Mutating a nanobody against a toxin

The target is a toxin, possibly a single domain of it: MIKNKSIRYSFKKNEFLKEQRDISFEDVILALESGKLLDDIEHPNKEKYPNQNIFIILIEIKDYVYLVPYVEDDTSIFLKTIIPSRQMNKKYNKGVSK

The starting nanobody, numbered sequentially along its chain, is: QVKLEESGGGSVQAGGSLRLSCAASGHTSSIKYMGWFRQVPGKEREGVARIFVATGGTWYADSVRDRFTISQDNAKNTVYLQMNSLKLEDTAIYYCTLLRGGSGLSVENYDVWGQGTQVTVSS

Predicted starting complex, target first:
């Protein structure tokens, strides 16, 4: 049986994101479930963030592309934050341009 | 240790369909992605489709989007690639692979590979 990694995040960070950015890690998980994981790249600043990667996802309710930095170990993926990206939105969101 | 075995390759005329299967056996825990790359002789391997195992979400290369469908059967430890509306440019060796950690974009992070199965599309 193929066993997956668990997805985790900070409750406090999630409350900050909801309050300050009107977005949540639950929105990210829905995107990951529904085929909206557009890419998964290494963090471009490897000197500052050598063990971080970034999910590139489309959040449908926002109709916009976000970056989700994360770290991982053998059993889990820990989501760090949720950042809108104009560059990646232009690259990946080809339906209705914003 | 984990082993991947592909099947379902072969020859088909353009416009036809094939279904590839990839059975995983052995130590199958902590898998982040499973998926398919393909390689034309003299070129680098390119990603075709993958599943983010934690959620079942899928990704497709632009060249195969809407024609190929990746799916999984956890009970059989098997991933499938349904290839419809095949084109001449889909001719390649198709490799099943998995990734336990790291970026899904980087081919070097995929550390277990099947032996490959040939898909040949003719006019």
């Amino acid at each position: 049986m193929i066993k997956n990694k668990s997805i985790r995040y900070s409750f406090k960070k999630n409350e900050f994101l909801k309050e300050q950015r009107d977005i949540s890690f639950e929105d990210v998980i829905l995107a990951l479930e529904s085929g909206k994981l557009l890419d998964d790249i290494e963090h471009p600043n490897k000197e500052k963030y050598p063990n971080q990667n970034i999910f590139i996802i489309l959040i449908e309710i926002k109709d916009y592309v976000y970056l989700v930095p994360y770290v991982e170990d053998d059993t889990s993926i820990f989501l760090k934050t949720i950042i809108p990206s104009r560059q990646m939105n232009k690259k990946y969101n080809k339906g209705v341009s914003k | 240790q984990v082993k991947l075995e592909e099947s379902g390759g072969g020859s088909v005329q353009a416009g036809g369909s094939l279904r590839l299967s990839c059975a995983a056996s052995g130590h199958t825990s902590s898998i982040k992605y499973m998926g398919w790359f393909r390689q034309v002789p003299g070129k680098e391997r390119e990603g075709v489709a993958r599943i983010f195992v934690a959620t079942g979400g899928t990704w497709y290369a632009d060249s195969v989007r809407d024609r190929f469908t990746i799916s999984q059967d956890n009970a059989k430890n098997t991933v499938y690639l349904q290839m419809n509306s095949l084109k001449l440019e889909d001719t390649a060796i198709y490799y099943c692979t998995l990734l336990r950690g790291g970026s899904g974009l980087s081919v070097e992070n995929y550390d277990v590979w099947g032996q490959g199965t040939q898909v040949t599309v003719s006019s």

Every structure and every effect on binding here is a computed prediction, not a measurement.

Is there any binding penalty from Phe52Leu?

Result: Yes, a penalty is predicted, and the starting design remains the incumbent. In the binder's CDR2, Phe52 rests against a hydrophobic patch of target Ile7, Leu32, Leu37, Phe55 and Ile77. The smaller leucine reaches only Leu37 and Phe55, probably underfilling the patch. The pose shifts, and binder Lys32 loses its salt bridge to target Glu72.

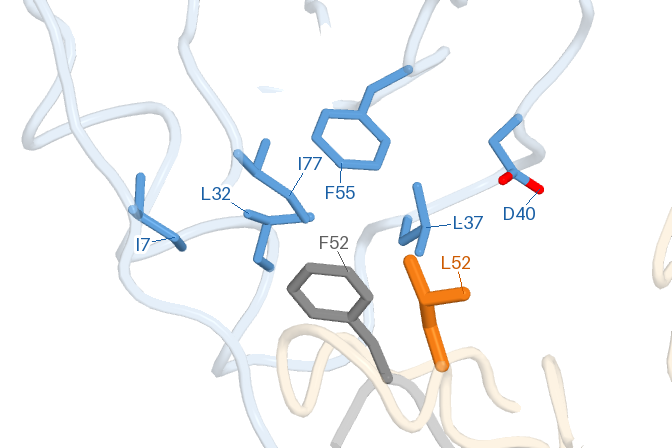
Phe52Leu beside target Ile7, Leu32, Leu37, Phe55 and Ile77, with the old side chain gray, the new one orange and target residues blue. These views use one predicted model apiece and draw its polar contacts as dashes; the text follows the consensus of the predictions, so the two can differ.

Would Lys32Arg + Tyr33His be worth keeping for binding?

Result: Yes, predicted binding improves, and this variant becomes the incumbent. In CDR1, Arg32 keeps the salt bridge to target Glu72, gives up the one to Asp40 and lies against the like-charged Lys5. His33 preserves tyrosine's hydrogen bond to target Asp40 but leaves Leu37, which binder Leu105 now touches. These trades do not obviously explain the gain, and neither mutation can be credited alone.

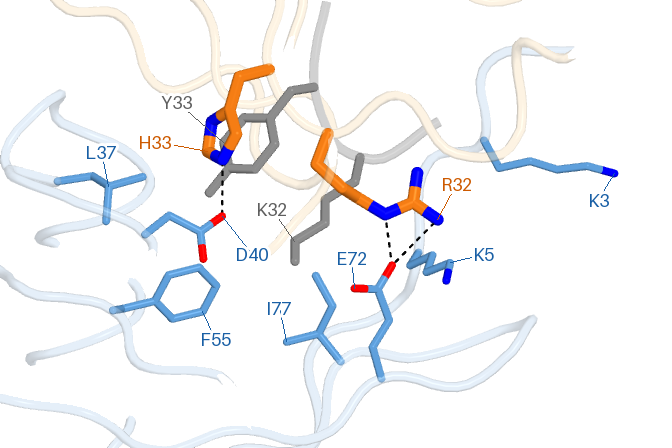
Lys32Arg + Tyr33His with target Lys5, Leu37, Asp40 and Glu72.

Would Phe52Tyr be preferred over the incumbent for engaging the target?

Result: No, the incumbent is predicted to bind far better. Phenylalanine sits against target Leu32, Leu37 and Phe55, whereas tyrosine yields no reliable docked structure. Its hydroxyl may be hard to bury among these nonpolar side chains. Taken with leucine, this suggests a site suited to a large, wholly nonpolar ring.

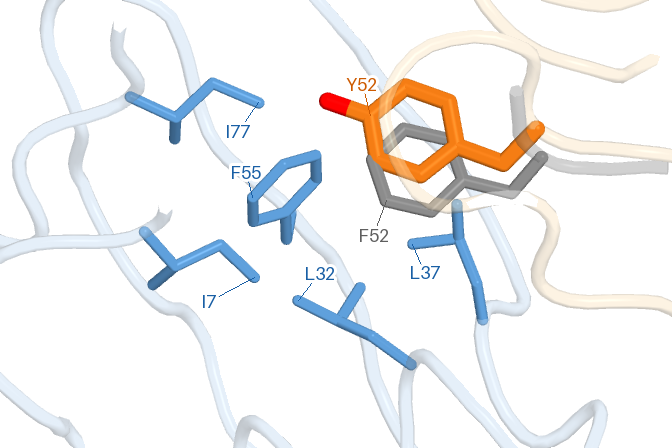
Phe52Tyr with target Ile7, Leu32, Leu37, Phe55 and Ile77.

Does Ala54Val carry a binding penalty?

Result: No, it brings a predicted bonus and joins the incumbent. Alanine in CDR2 only grazes target Lys5 and Ile77, while valine settles against Ile7 and Ile77. Its extra methyl groups plausibly fill spare room on the hydrophobic patch, outweighing packing lost elsewhere, such as binder Leu105 against target Leu37.

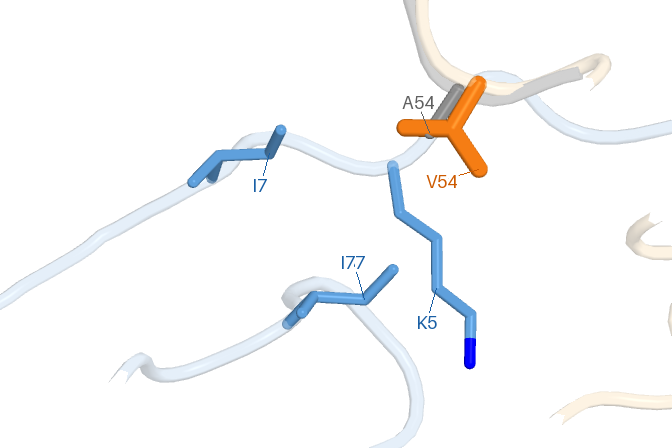
Ala54Val with target Lys5, Ile7 and Ile77.

If Gly57Ile were adopted, would it be worth keeping?

Result: No, predicted binding declines sharply. Gly57 in CDR2 skims target Leu32, Glu33 and Gly35. Isoleucine makes contact with Leu32, but the pose moves and binder Phe52 loses its hold on that same residue. The loop may need glycine's small size or backbone freedom here.

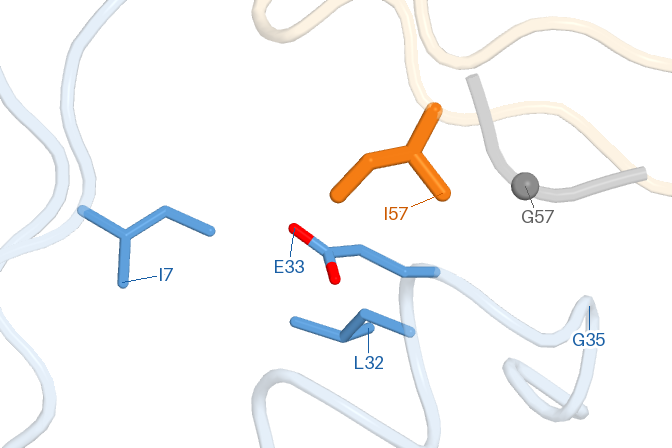
Gly57Ile with target Ile7, Leu32, Glu33 and Gly35.

Would Gly104Lys + Leu105Lys engage the target better than the incumbent?

Result: No, the incumbent is far ahead in predicted binding. In CDR3, Gly104 hydrogen-bonds backbone to backbone with target Asp40, while Leu105 lies on Asp39 and Asp40. In the shifted pose, Lys104 touches target Glu42 but approaches the positive Lys46, and Lys105 finds no lasting partner. Lysines might seem to suit this acidic strand, but apparently cannot replace the backbone bonding and packing.

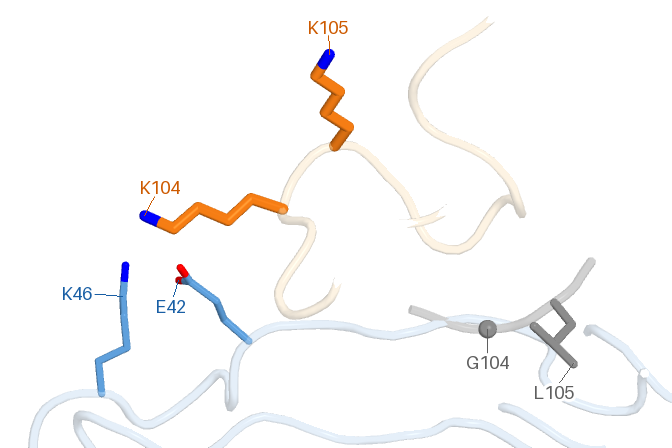
Gly104Lys + Leu105Lys near target Glu42 and Lys46, with the old binder laid onto the new pose.

Is there a binding cost to Thr28Asp + Gly104Gln?

Result: Yes, a large one is predicted. Thr28 in CDR1 hydrogen-bonds to the backbone of target Met1 and Ile2, whereas aspartate, lacking the donor hydroxyl, merely brushes Met1. Gln104 retains the backbone bond to target Asp40 and adds contact with Ile41, but binder Leu105 stops packing against Asp40. Either mutation could be responsible.

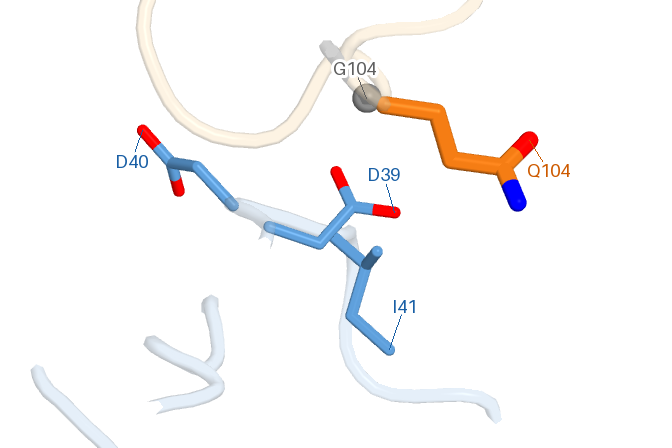
Gly104Gln with target Asp39, Asp40 and Ile41.

Would Ser29Ala + Ile31Leu earn a place in the design?

Result: No, predicted binding declines. In CDR1, Ser29 touches target Lys3 and Ile31 rests on Ile2. Alanine makes no stable contact, and leucine, branched differently from isoleucine, scarcely reaches Ile2. Together they seem to loosen the grip on the target's N-terminus.

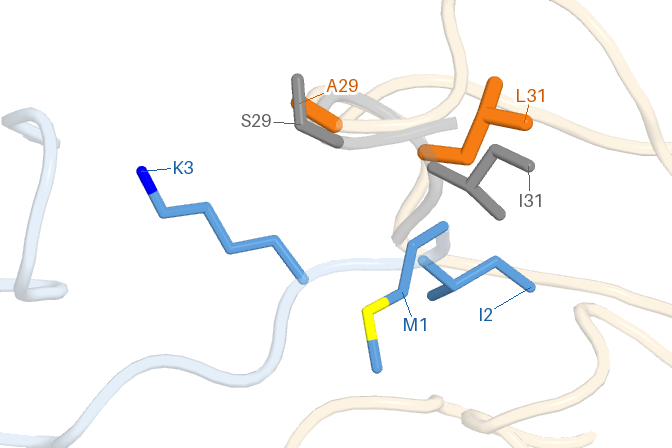
Ser29Ala + Ile31Leu with target Met1, Ile2 and Lys3.

Would Thr58Ala + Leu105Phe be preferred over the incumbent?

Result: Yes, it is predicted to bind better and becomes the incumbent. Position 58 in CDR2 stays peripheral, near target Gly35. Phe105 keeps leucine's backbone bond to target Asp39 and its packing on Asp39 and Asp40, while extending to Leu37 and Leu38. The ring's broader nonpolar surface is a plausible explanation, though the mutations are not tested separately.

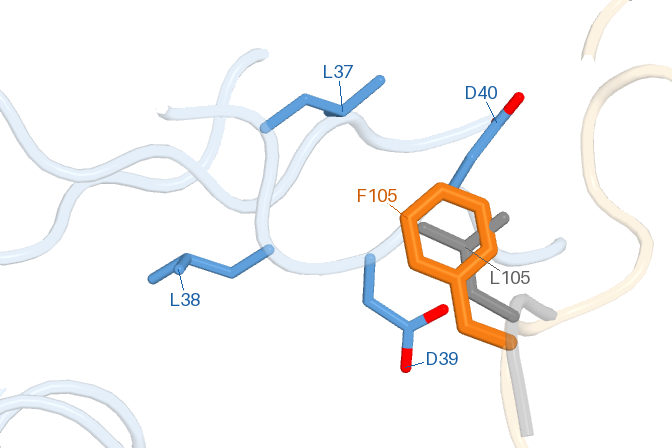
Leu105Phe with target Leu37, Leu38, Asp39 and Asp40.

Does Arg50Glu + Phe105Tyr come with a binding penalty?

Result: Yes, a heavy predicted penalty, and no dependable pose emerges. Arg50 in CDR2 only brushes target Leu37 and Leu38, but glutamate would put negative charge near Asp39, arginine's salt-bridge partner in the starting design. Tyrosine would add a hydroxyl to the ring covering target Leu37 through Asp40. Either could be disruptive.

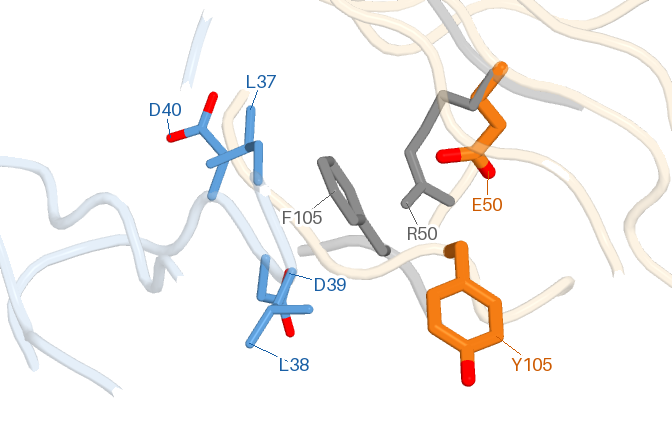
Arg50Glu + Phe105Tyr laid onto the earlier design's pose, with target Leu37, Leu38, Asp39 and Asp40.

Would Thr55Trp + Ala58Ser be worth adopting?

Result: No, predicted binding falls steeply. Thr55 in CDR2 touches target Leu32 and Glu33 and hydrogen-bonds to the Leu32 backbone. Tryptophan spreads onto Ile7 and Ile29 but forfeits that bond, while Ser58 gains a backbone bond to target Gly35. Threonine's bond may matter more than the added surface, though the contacts leave the size of the drop unexplained.

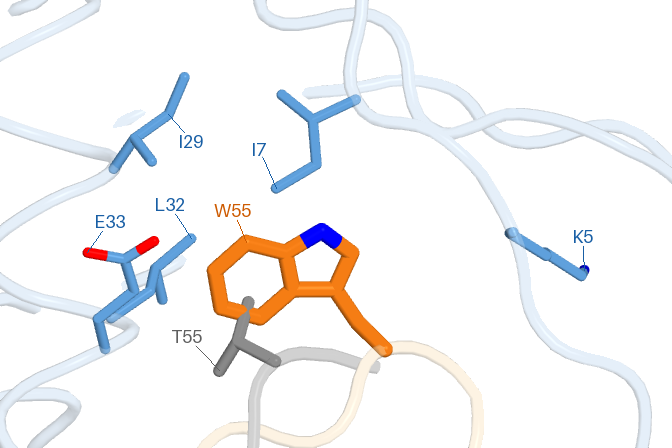
Thr55Trp with target Ile7, Ile29, Leu32 and Glu33.

Would Arg32Lys + Gly102Pro be favored over the incumbent?

Result: No, their predicted binding is about equal, so the incumbent stays. Lys32 keeps the salt bridge to target Glu72 and adds bonds to Asp40 and Tyr70. Pro102 in CDR3 nestles against target Asp40, Ile41 and Asn53 and retains the backbone bond to Glu42, but loses glycine's bond to Asp40. Framework Asn74 and Asn77 also lose hydrogen bonds near the target's N-terminus, so gains and losses may cancel.

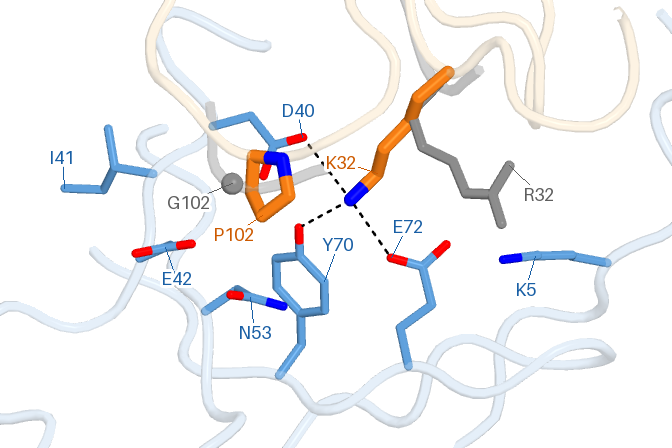
Arg32Lys + Gly102Pro with target Lys5, Asp40, Glu42, Asn53, Tyr70 and Glu72.

Is any binding lost with Arg50Tyr + Gly101Met?

Result: Yes, the predicted loss is large. Arginine's light touch on target Leu37 and Leu38 gives way to a tyrosine with no consistent contact. Gly101 in CDR3 grazes target Asp40, Asn53 and Tyr70, while methionine leans on Glu72. These small changes explain little, although both variants that remove Arg50 fare poorly, hinting that its charge helps near the acidic strand.

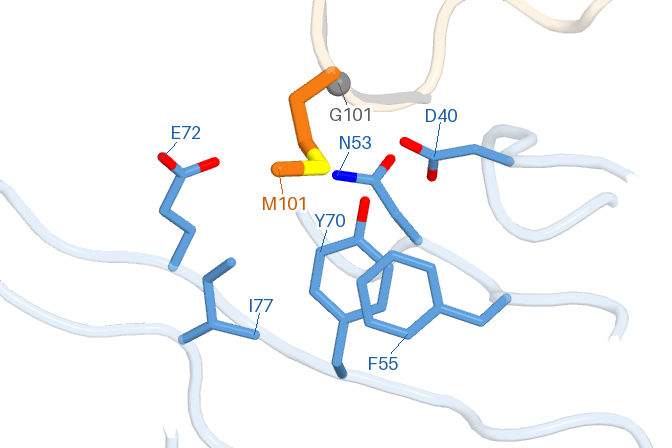
Gly101Met with target Asp40, Asn53, Tyr70 and Glu72.

If we adopted Gly57Glu + Gly102Ser, should we keep it?

Result: No, predicted binding drops steeply, with no trustworthy pose. Gly57 lies close to target Leu32 through Gly35, where glutamate would bring bulk and a negative charge beside Glu33. Gly102 bonds through its backbone to target Asp40 and Glu42, an arrangement serine might disturb. This variant alone cannot separate the two effects.

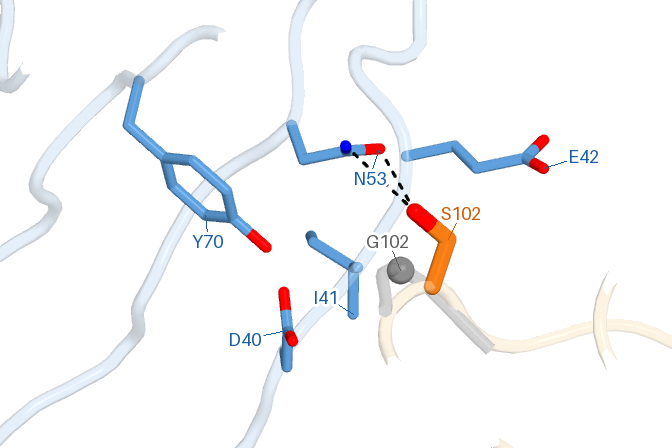
Gly102Ser with target Asp40, Ile41, Glu42, Asn53 and Tyr70.

Would Gly102Ser on its own be preferred over the incumbent?

Result: No, the incumbent is predicted to bind better. Serine keeps the backbone bond to target Glu42, hydrogen-bonds to Asp40 and Tyr70, and touches Ile41 and Asn53, while binder Asn74 and Asn77 lose contacts with target Asn4 and Ile2. The proline variant has similar losses without a penalty, so the cause is unclear. The decline is milder than with Gly57Glu included, which implicates the glutamate in that larger drop.

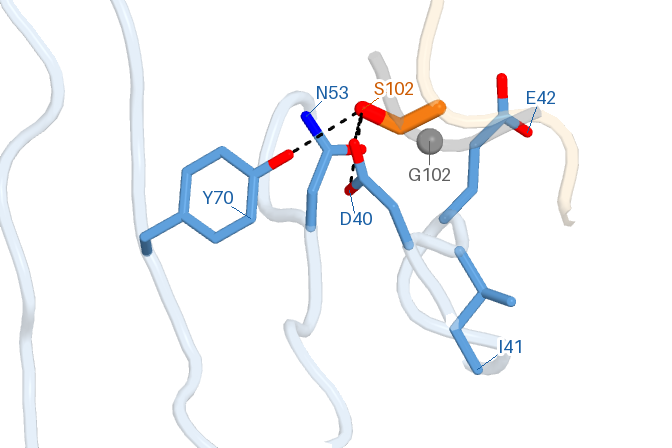
Gly102Ser alone, with target Asp40, Ile41, Glu42, Asn53 and Tyr70.

Is there a binding penalty from Thr28Ser + Arg32Thr?

Result: Yes, a severe one is predicted, and the complex cannot be modelled with confidence. Serine keeps the hydroxyl that Thr28 offers the backbone of target Met1 and Ile2, but lacks a methyl group that may help it pack on Met1. Thr32 cannot make the salt bridge to target Glu72 that both lysine and arginine provide. That loss is a plausible cause, though it is not isolated.

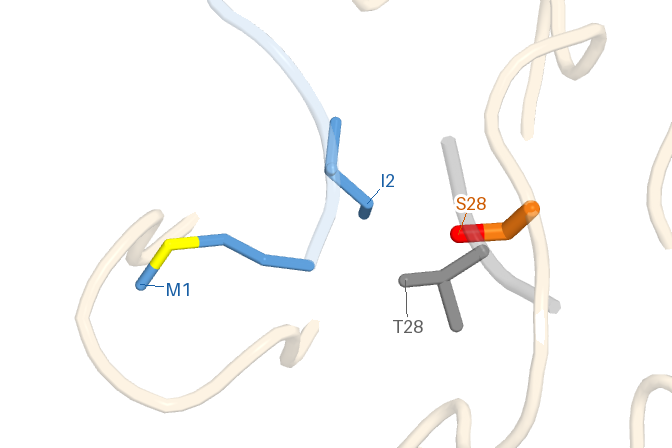
Thr28Ser laid onto the earlier design's pose, with target Met1 and Ile2.

The best design overall carries Lys32Arg + Tyr33His + Ala54Val + Thr58Ala + Leu105Phe. It has a confidently modelled interface and is predicted to bind far better than the start.

Its sequence is: QVKLEESGGGSVQAGGSLRLSCAASGHTSSIRHMGWFRQVPGKEREGVARIFVVTGGAWYADSVRDRFTISQDNAKNTVYLQMNSLKLEDTAIYYCTLLRGGSGFSVENYDVWGQGTQVTVSS

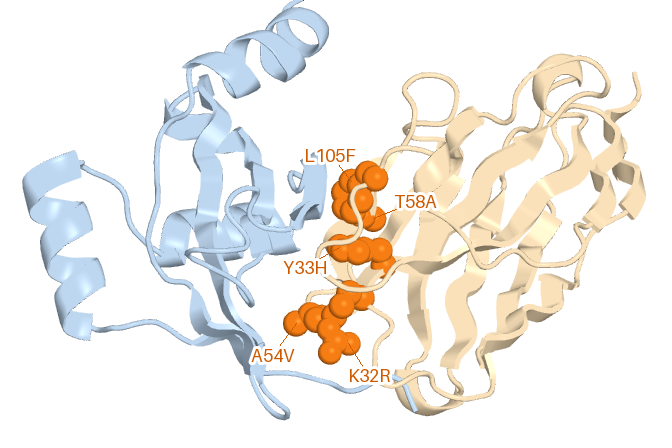
The final complex, with the target pale blue, the binder pale orange and side chains that differ from the start as orange spheres.

What does this target want from a binder? On its hydrophobic patch, the predictions favor nonpolar side chains that fit closely: Phe52 against target Leu32, Leu37 and Phe55, and Val54 against Ile7 and Ile77. Beside them, they favor a small hydrogen-bond donor, Thr55, and glycine at binder position 57.

Along the target strand from Leu38 to Glu42, the favored designs use CDR3 backbone bonds from positions 102 to 105, a nonpolar ring at 105, and a hydrogen bond from His33 to target Asp40. They offer target Glu72 a long positive side chain at 32, and hold the target's N-terminus with Thr28, Ile31 and framework Asn74 and Asn77.

The predictions argue against leucine or tyrosine at 52, bulky residues at 57 and serine at 102. Less certainly, since those mutations come in pairs, they discourage replacing Thr28, Arg50, Gly101 or Gly104, putting tryptophan at 55, or making 105 more polar. Extra contacts alone are no guarantee of better predicted binding.